# Substitutions in a minibinder against PAI 1

The target was protease synthase and sporulation negative regulatory protein PAI 1, from Bacillota.

Target sequence: MMQEGMEIIPVKEEEIPVLAKLAAEIWREHYTPLLGPAQVAYMVDKFQSEAAIRRQLEQEHYRYYFFRCEGENAGFTGIQPTDGGQKLYLSKLYVARRFRGRGAARQGLEFLMDLCRREGYRAIWLTVNKHNSGSVAAYERLGMTRVRSQVAGIGGGFVMDDYVYEIEVPAENPAAGPA

Starting binder: MSLEDMTFEELLEELMEENIENEEFVKVSIELFEKLLSKSKEEKEYLEKKYEDKIMYVLKKFEIRMKLE

All structures and binding effects described here were computed, not measured.

## Design 1: I30F/K67L

Binder I30, in helix 2, rested on target L35. K67, in the binder's C-terminal tail, hydrogen-bonded to target H30 and lay against R100. The pair ranked better and became the working design.

F30 reached target L35 and G36, while L67 packed against target H30 and Y94 and formed backbone hydrogen bonds with strand residues L93 and V95. Removing a positive charge beside R100 and pairing with the strand plausibly helped, although neither substitution was tested alone.

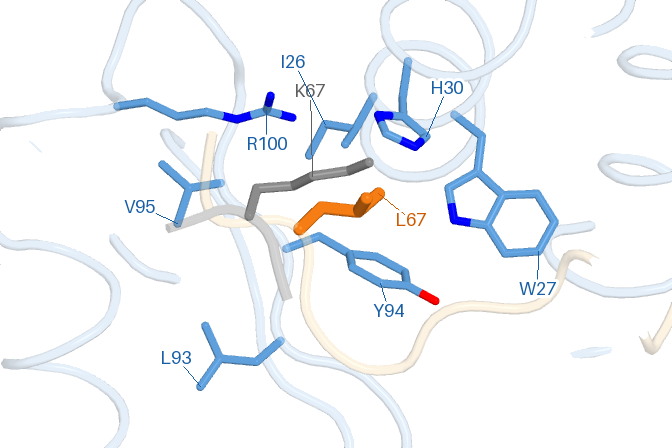
K67L, with the old side chain gray, the new one orange, and target residues including H30, Y94 and R100 blue. Here and below, any dashes link polar atoms that lie close in one sampled model; some don't hold up in repeat predictions, and the text doesn't count them.

## Design 2: E48T/I64D

Binder E48, in helix 3, hydrogen-bonded to target Y42. In the tail, I64 touched target Y31, and its backbone bonded to Y31 and Y94. This design came out far behind in the prediction, with no reliable bound arrangement. Losing the Y42 bond or burying a charge near aromatic rings could have been responsible.

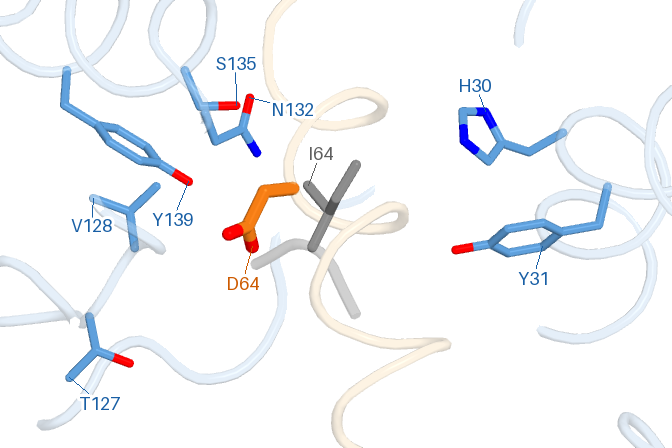
I64D with target H30, Y31 and Y139.

## Design 3: F33T/E48V/I64M/L67N

Binder F33 lay against target Q39 and Y42, and E48 bonded to that same tyrosine. Binder I64 touched target Y31, while L67 met target H30 and Y94. Predicted affinity was far lower, and the binder could not be placed with confidence. The helical and tail contacts may have weakened together.

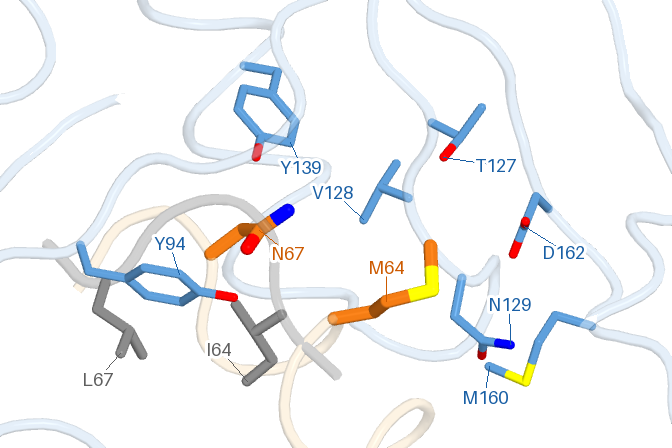
I64M/L67N with target Y94, T127 and Y139.

## Design 4: S29F/I64L/R65K/L67K

Binder S29 hydrogen-bonded to target Q39. In the tail, I64 touched target Y31, R65 bonded to target Y89 and T127, and L67 paired with target L93 and V95. The combination ranked worse.

The binder shifted, putting F29 on target L35 and M43, while L64, K65 and K67 met target M160, N129 and N132, respectively. The lost strand pairing was a likely cost, though no single substitution could be blamed.

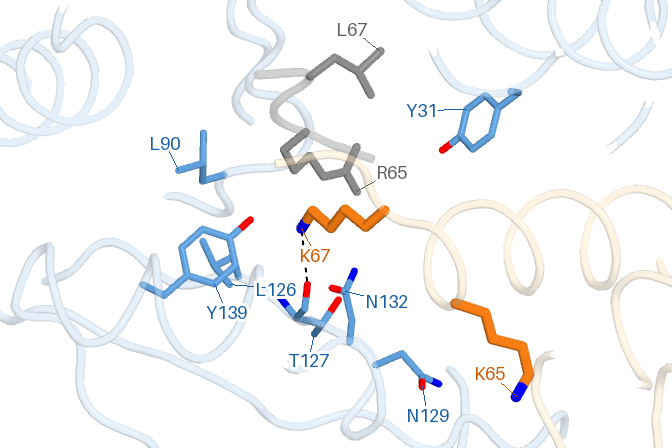
R65K/L67K with target T127, N129 and N132, the old binder overlaid on the new pose.

## Design 5: M16F/I55M/I64V/L68N

Binder M16, in helix 1, touched target F158, and I55, in helix 3, touched target Y42. Tail residues I64 and L68 met target Y31 and A105, respectively. This set came out ahead in the prediction, and all four substitutions were carried forward.

F16, M55 and N68 kept the same partners. V64 lost its packing against target Y31 but retained the backbone bonds to Y31 and Y94. Elsewhere, binder K44 reached target Y42, and the backbone of binder R65 bonded to target Y139. Aromatic packing on F158 may have contributed, but the contacts offered no clear explanation.

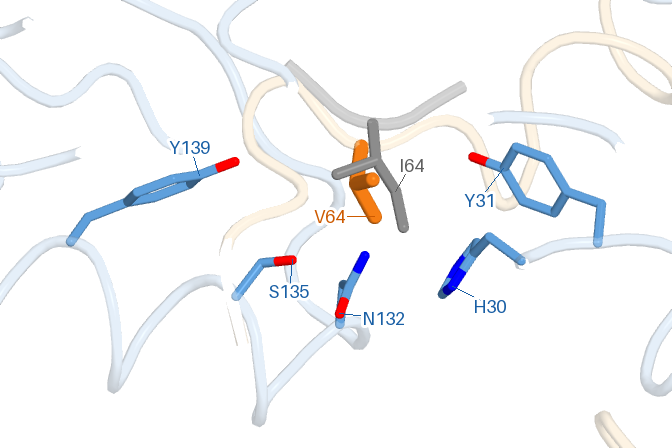
I64V with target Y31, S135 and Y139.

## Design 6: M55V/L67K

Binder M55 leaned on target Y42, and L67 sat among target I26, H30 and Y94. The result was far inferior by the score, without a dependable pose. Lysine probably suited that largely nonpolar site poorly, and valine offered less reach and helix propensity than methionine.

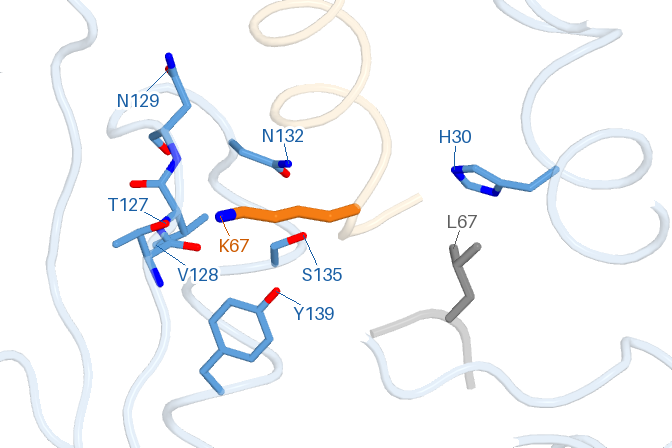
L67K with target H30, N132 and Y139, the variant overlaid on the earlier pose.

## Design 7: F16W/Y57P

Binder F16 contacted target F158, while Y57 covered target I154 and M160. The design ranked far worse, and its placement was uncertain. Proline, which lacks a backbone NH, probably disrupted helix 3, although the bulkier tryptophan could also have interfered.

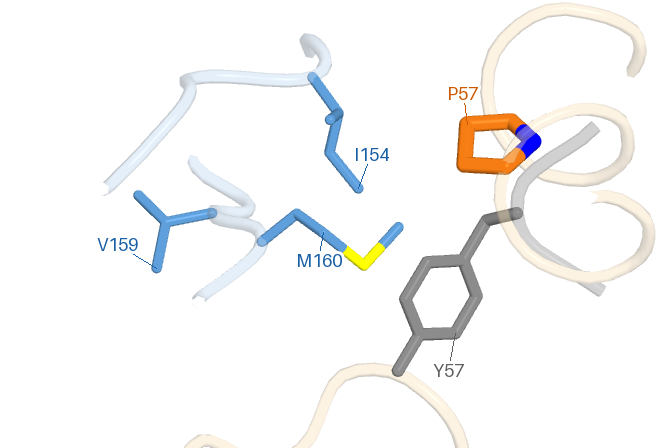
Y57P with target I154, V159 and M160.

## Design 8: F33M/F62Y

Binder F33 sat against target A38, Q39 and Y42. F62, at the start of the tail, touched target L35 and bonded through its backbone to Y31. Predicted affinity fell sharply, leaving no trustworthy complex. Possible causes were the lost ring at position 33 and a hydroxyl added near nonpolar surface at 62.

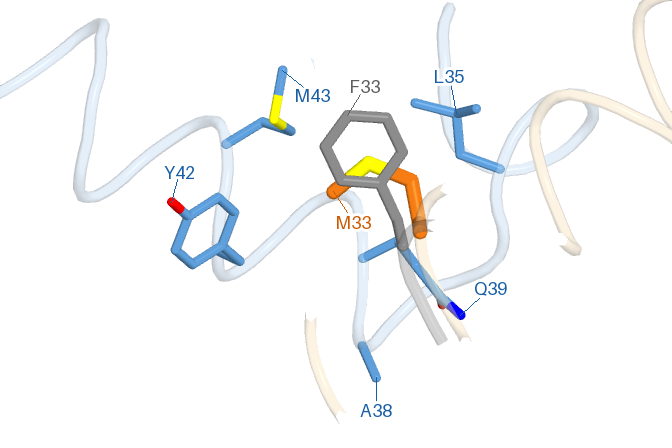
F33M with target A38, Q39 and Y42.

## Design 9: K60G/F62I

Binder K60 rested on target F47, and F62 on target L35. The pair finished far behind in the prediction, with no convincing binding mode. Glycine may have loosened the end of helix 3, while branched isoleucine may have distorted the adjoining tail.

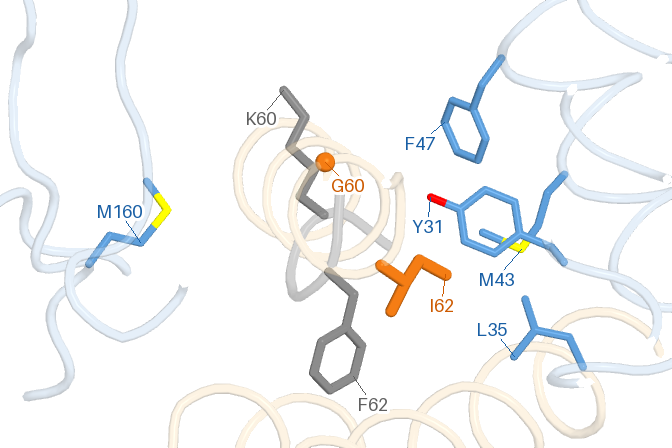
K60G/F62I with target Y31, L35 and F47.

## Design 10: F33L/L67R

Binder F33 contacted target A38, Q39 and Y42, while L67 touched target I26, H30 and Y94. The ranking was essentially unchanged, so the working design stayed.

In a shifted pose, L33 met target Q39, Y42 and M43. R67 hydrogen-bonded to target Y139 and the backbones of L90, S91 and T127. These new bonds perhaps offset the lost strand pairing.

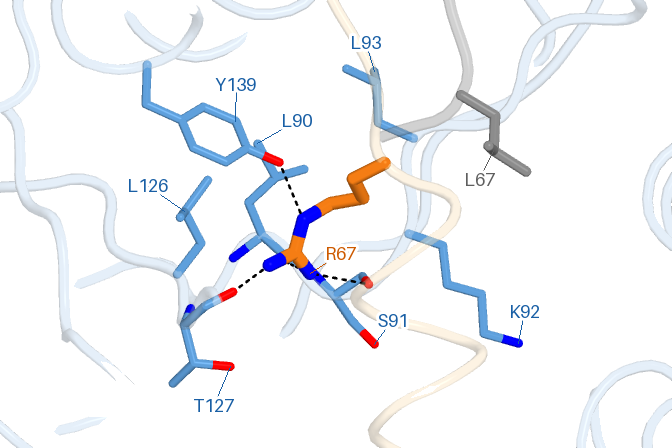
L67R with target L90, S91, T127 and Y139.

## Design 11: E34W/M66L

Binder E34 only grazed target A38, whereas M66 nestled among target L93, Y139 and L142. This design ranked far worse and gave no reliable pose. Leucine may have fitted that hydrophobic pocket less well than flexible methionine, or tryptophan may have crowded the interface edge.

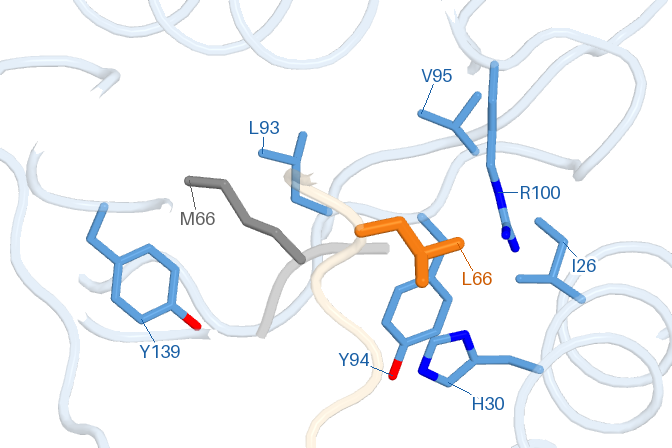
M66L with target L93, Y94 and Y139.

## Design 12: S29G/E69R

Binder S29 hydrogen-bonded to target Q39, and the backbone of terminal E69 bonded to target R100. Predicted affinity was much lower, with the binding geometry unresolved. Arginine could have been repelled by target R100 and R141, while glycine removed a hydroxyl and might have destabilized helix 2.

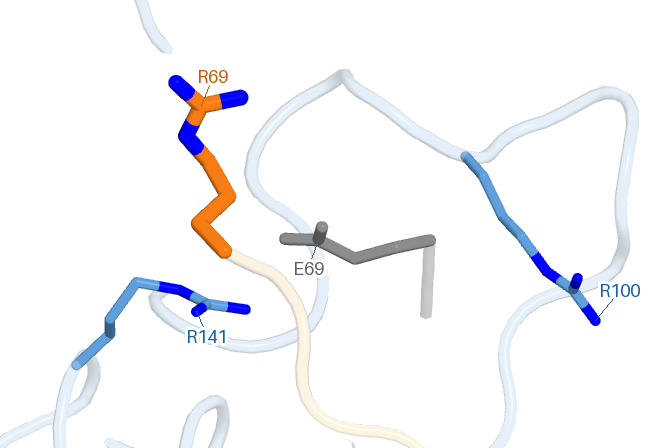
E69R with target R100 and R141, the variant overlaid on the earlier pose.

## Design 13: F33D/K54Y/E63M/E69Q

Binder F33 lay on target A38, Q39 and Y42, while K54, E63 and E69 contacted target F158, W27 and R100, respectively. By the score, this set was far inferior, and no credible pose emerged. Replacing a packed ring with aspartate was a plausible cause, but the four effects could not be separated.

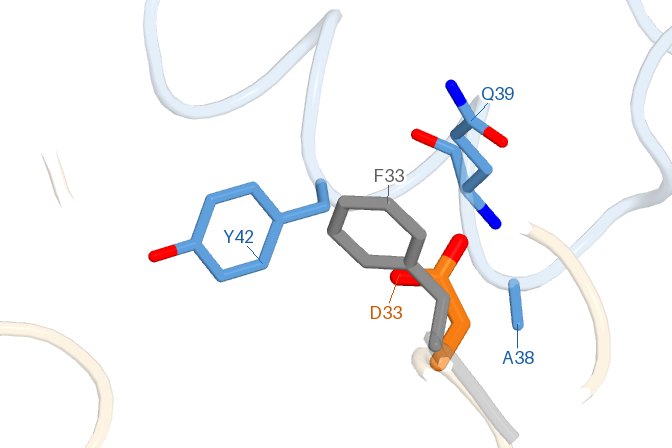
F33D with target A38, Q39 and Y42, the variant overlaid on the earlier pose.

## Design 14: F62D/L67F

Binder F62 touched target L35, and L67 occupied the site lined by target I26, H30 and Y94. The prediction put this design far behind and could not settle its position. Aspartate probably sat poorly beside L35, and phenylalanine may have been too bulky at 67.

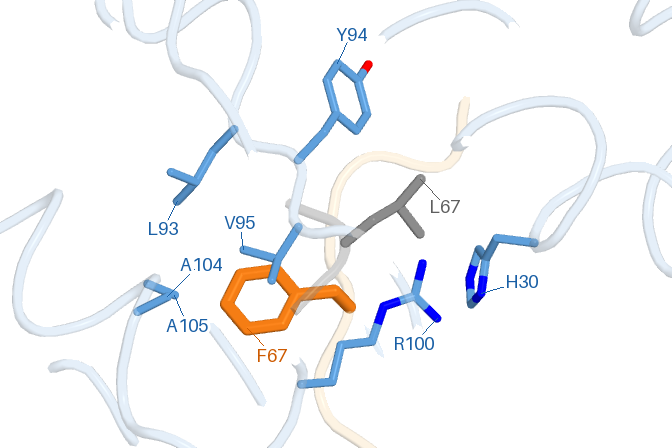
L67F with target H30, L93, Y94 and V95.

## Design 15: V64L/R65K

The backbone of binder V64 bonded to target Y31 and Y94. Binder R65 bonded to target Y89, L93 and Y139 and lay along S91 and L126. The pair ranked better and joined the working design.

L64 kept the Y31 bond and gained packing against target S135. K65 retained the Y89 and L93 bonds and added bonds to target T127, while the backbone of binder F62 reached target N132. The tail plausibly fitted more closely. Both residues had appeared in design 4, suggesting that its setback arose from the accompanying substitutions or the different background.

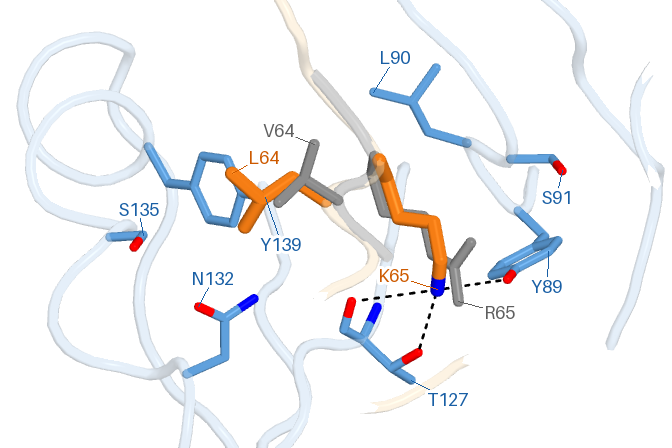
V64L/R65K with target Y89, T127 and S135.

## Design 16: L59I/F62L

Binder L59 packed among target Y42, K46 and F47, and the F62 backbone bonded to target Y31 and N132. Predicted affinity dropped steeply.

The binder moved, leaving I59 with only target F47. L62 kept its bond to target Y31 and touched M43, but lost N132. Both replacements were hydrophobic, so shape apparently mattered at one or both positions.

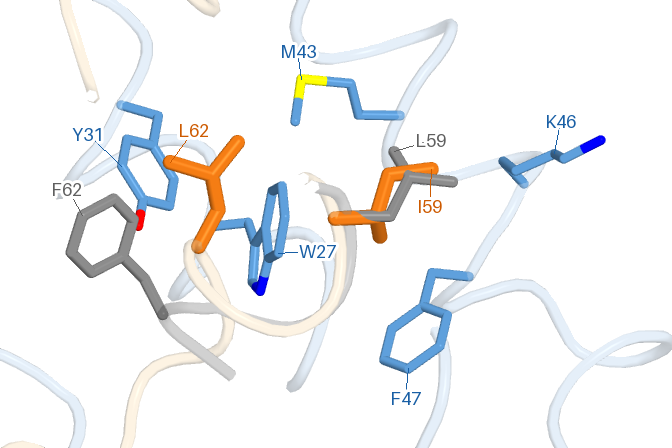
L59I/F62L with target Y31, M43 and F47, the old binder overlaid on the new pose.

## Design 17: F33L/L67R

The pair from design 10 was now applied alongside L64 and K65. Binder F33 still touched target A38, Q39 and Y42, and L67 still met target I26, H30 and Y94. This time it ranked worse and was not kept.

The pose shifted again, with L33 on target Q39, Y42 and M43. R67 bonded to the backbones of target L90 and T127, without the S91 and Y139 bonds seen earlier. The rearrangement probably no longer compensated for disturbing an improved tail.

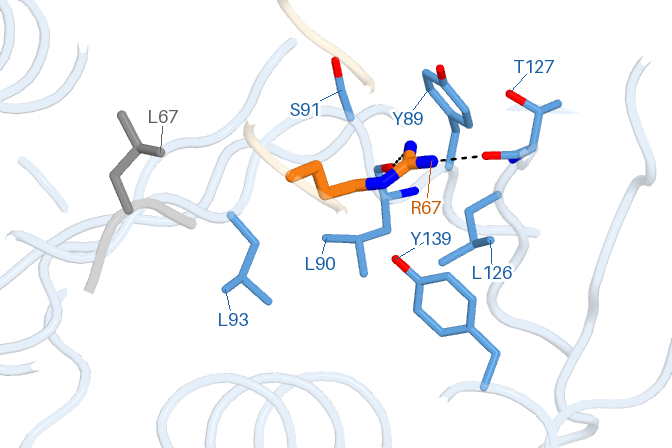
L67R with target L90, L93 and T127, the old binder overlaid on the new pose.

## The resulting binder

Design 15 was the best overall. Carrying M16F/I30F/I55M/I64L/R65K/K67L/L68N, it ranked far better than the start and had a confidently predicted interface.

Final binder: MSLEDMTFEELLEELFEENIENEEFVKVSFELFEKLLSKSKEEKEYLEKKYEDKMMYVLKKFELKMLNE

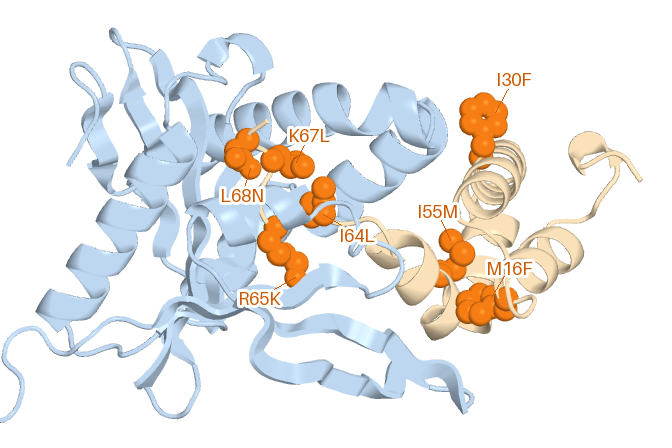
The final complex, with the target pale blue, the binder pale orange and side chains differing from the start as orange spheres.

## What the predictions favored

The predictions favored a binder tail whose backbone paired with target L93 and V95. Its preferred side chains were leucine at 64, lysine at 65 reaching target Y89 and T127, methionine at 66 in the hydrophobic pocket, and leucine at 67 against target I26, H30 and Y94. Acidic E69 complemented target R141.

On the binder's helices, the favored arrangement placed F33, M55 and L59 around target Y42, with hydrogen bonds from S29 and E48 to target Q39 and Y42. Aromatic F16 and Y57 covered the target's I154, F158 and M160 patch.

The predictions disfavored designs with glycine or proline in helices, aspartate at binder positions 33, 62 or 64, or positive charge near target R100. No design replacing binder F33, F62 or L67 came out ahead. Because substitutions always came in groups, these preferences remained inferences about each position.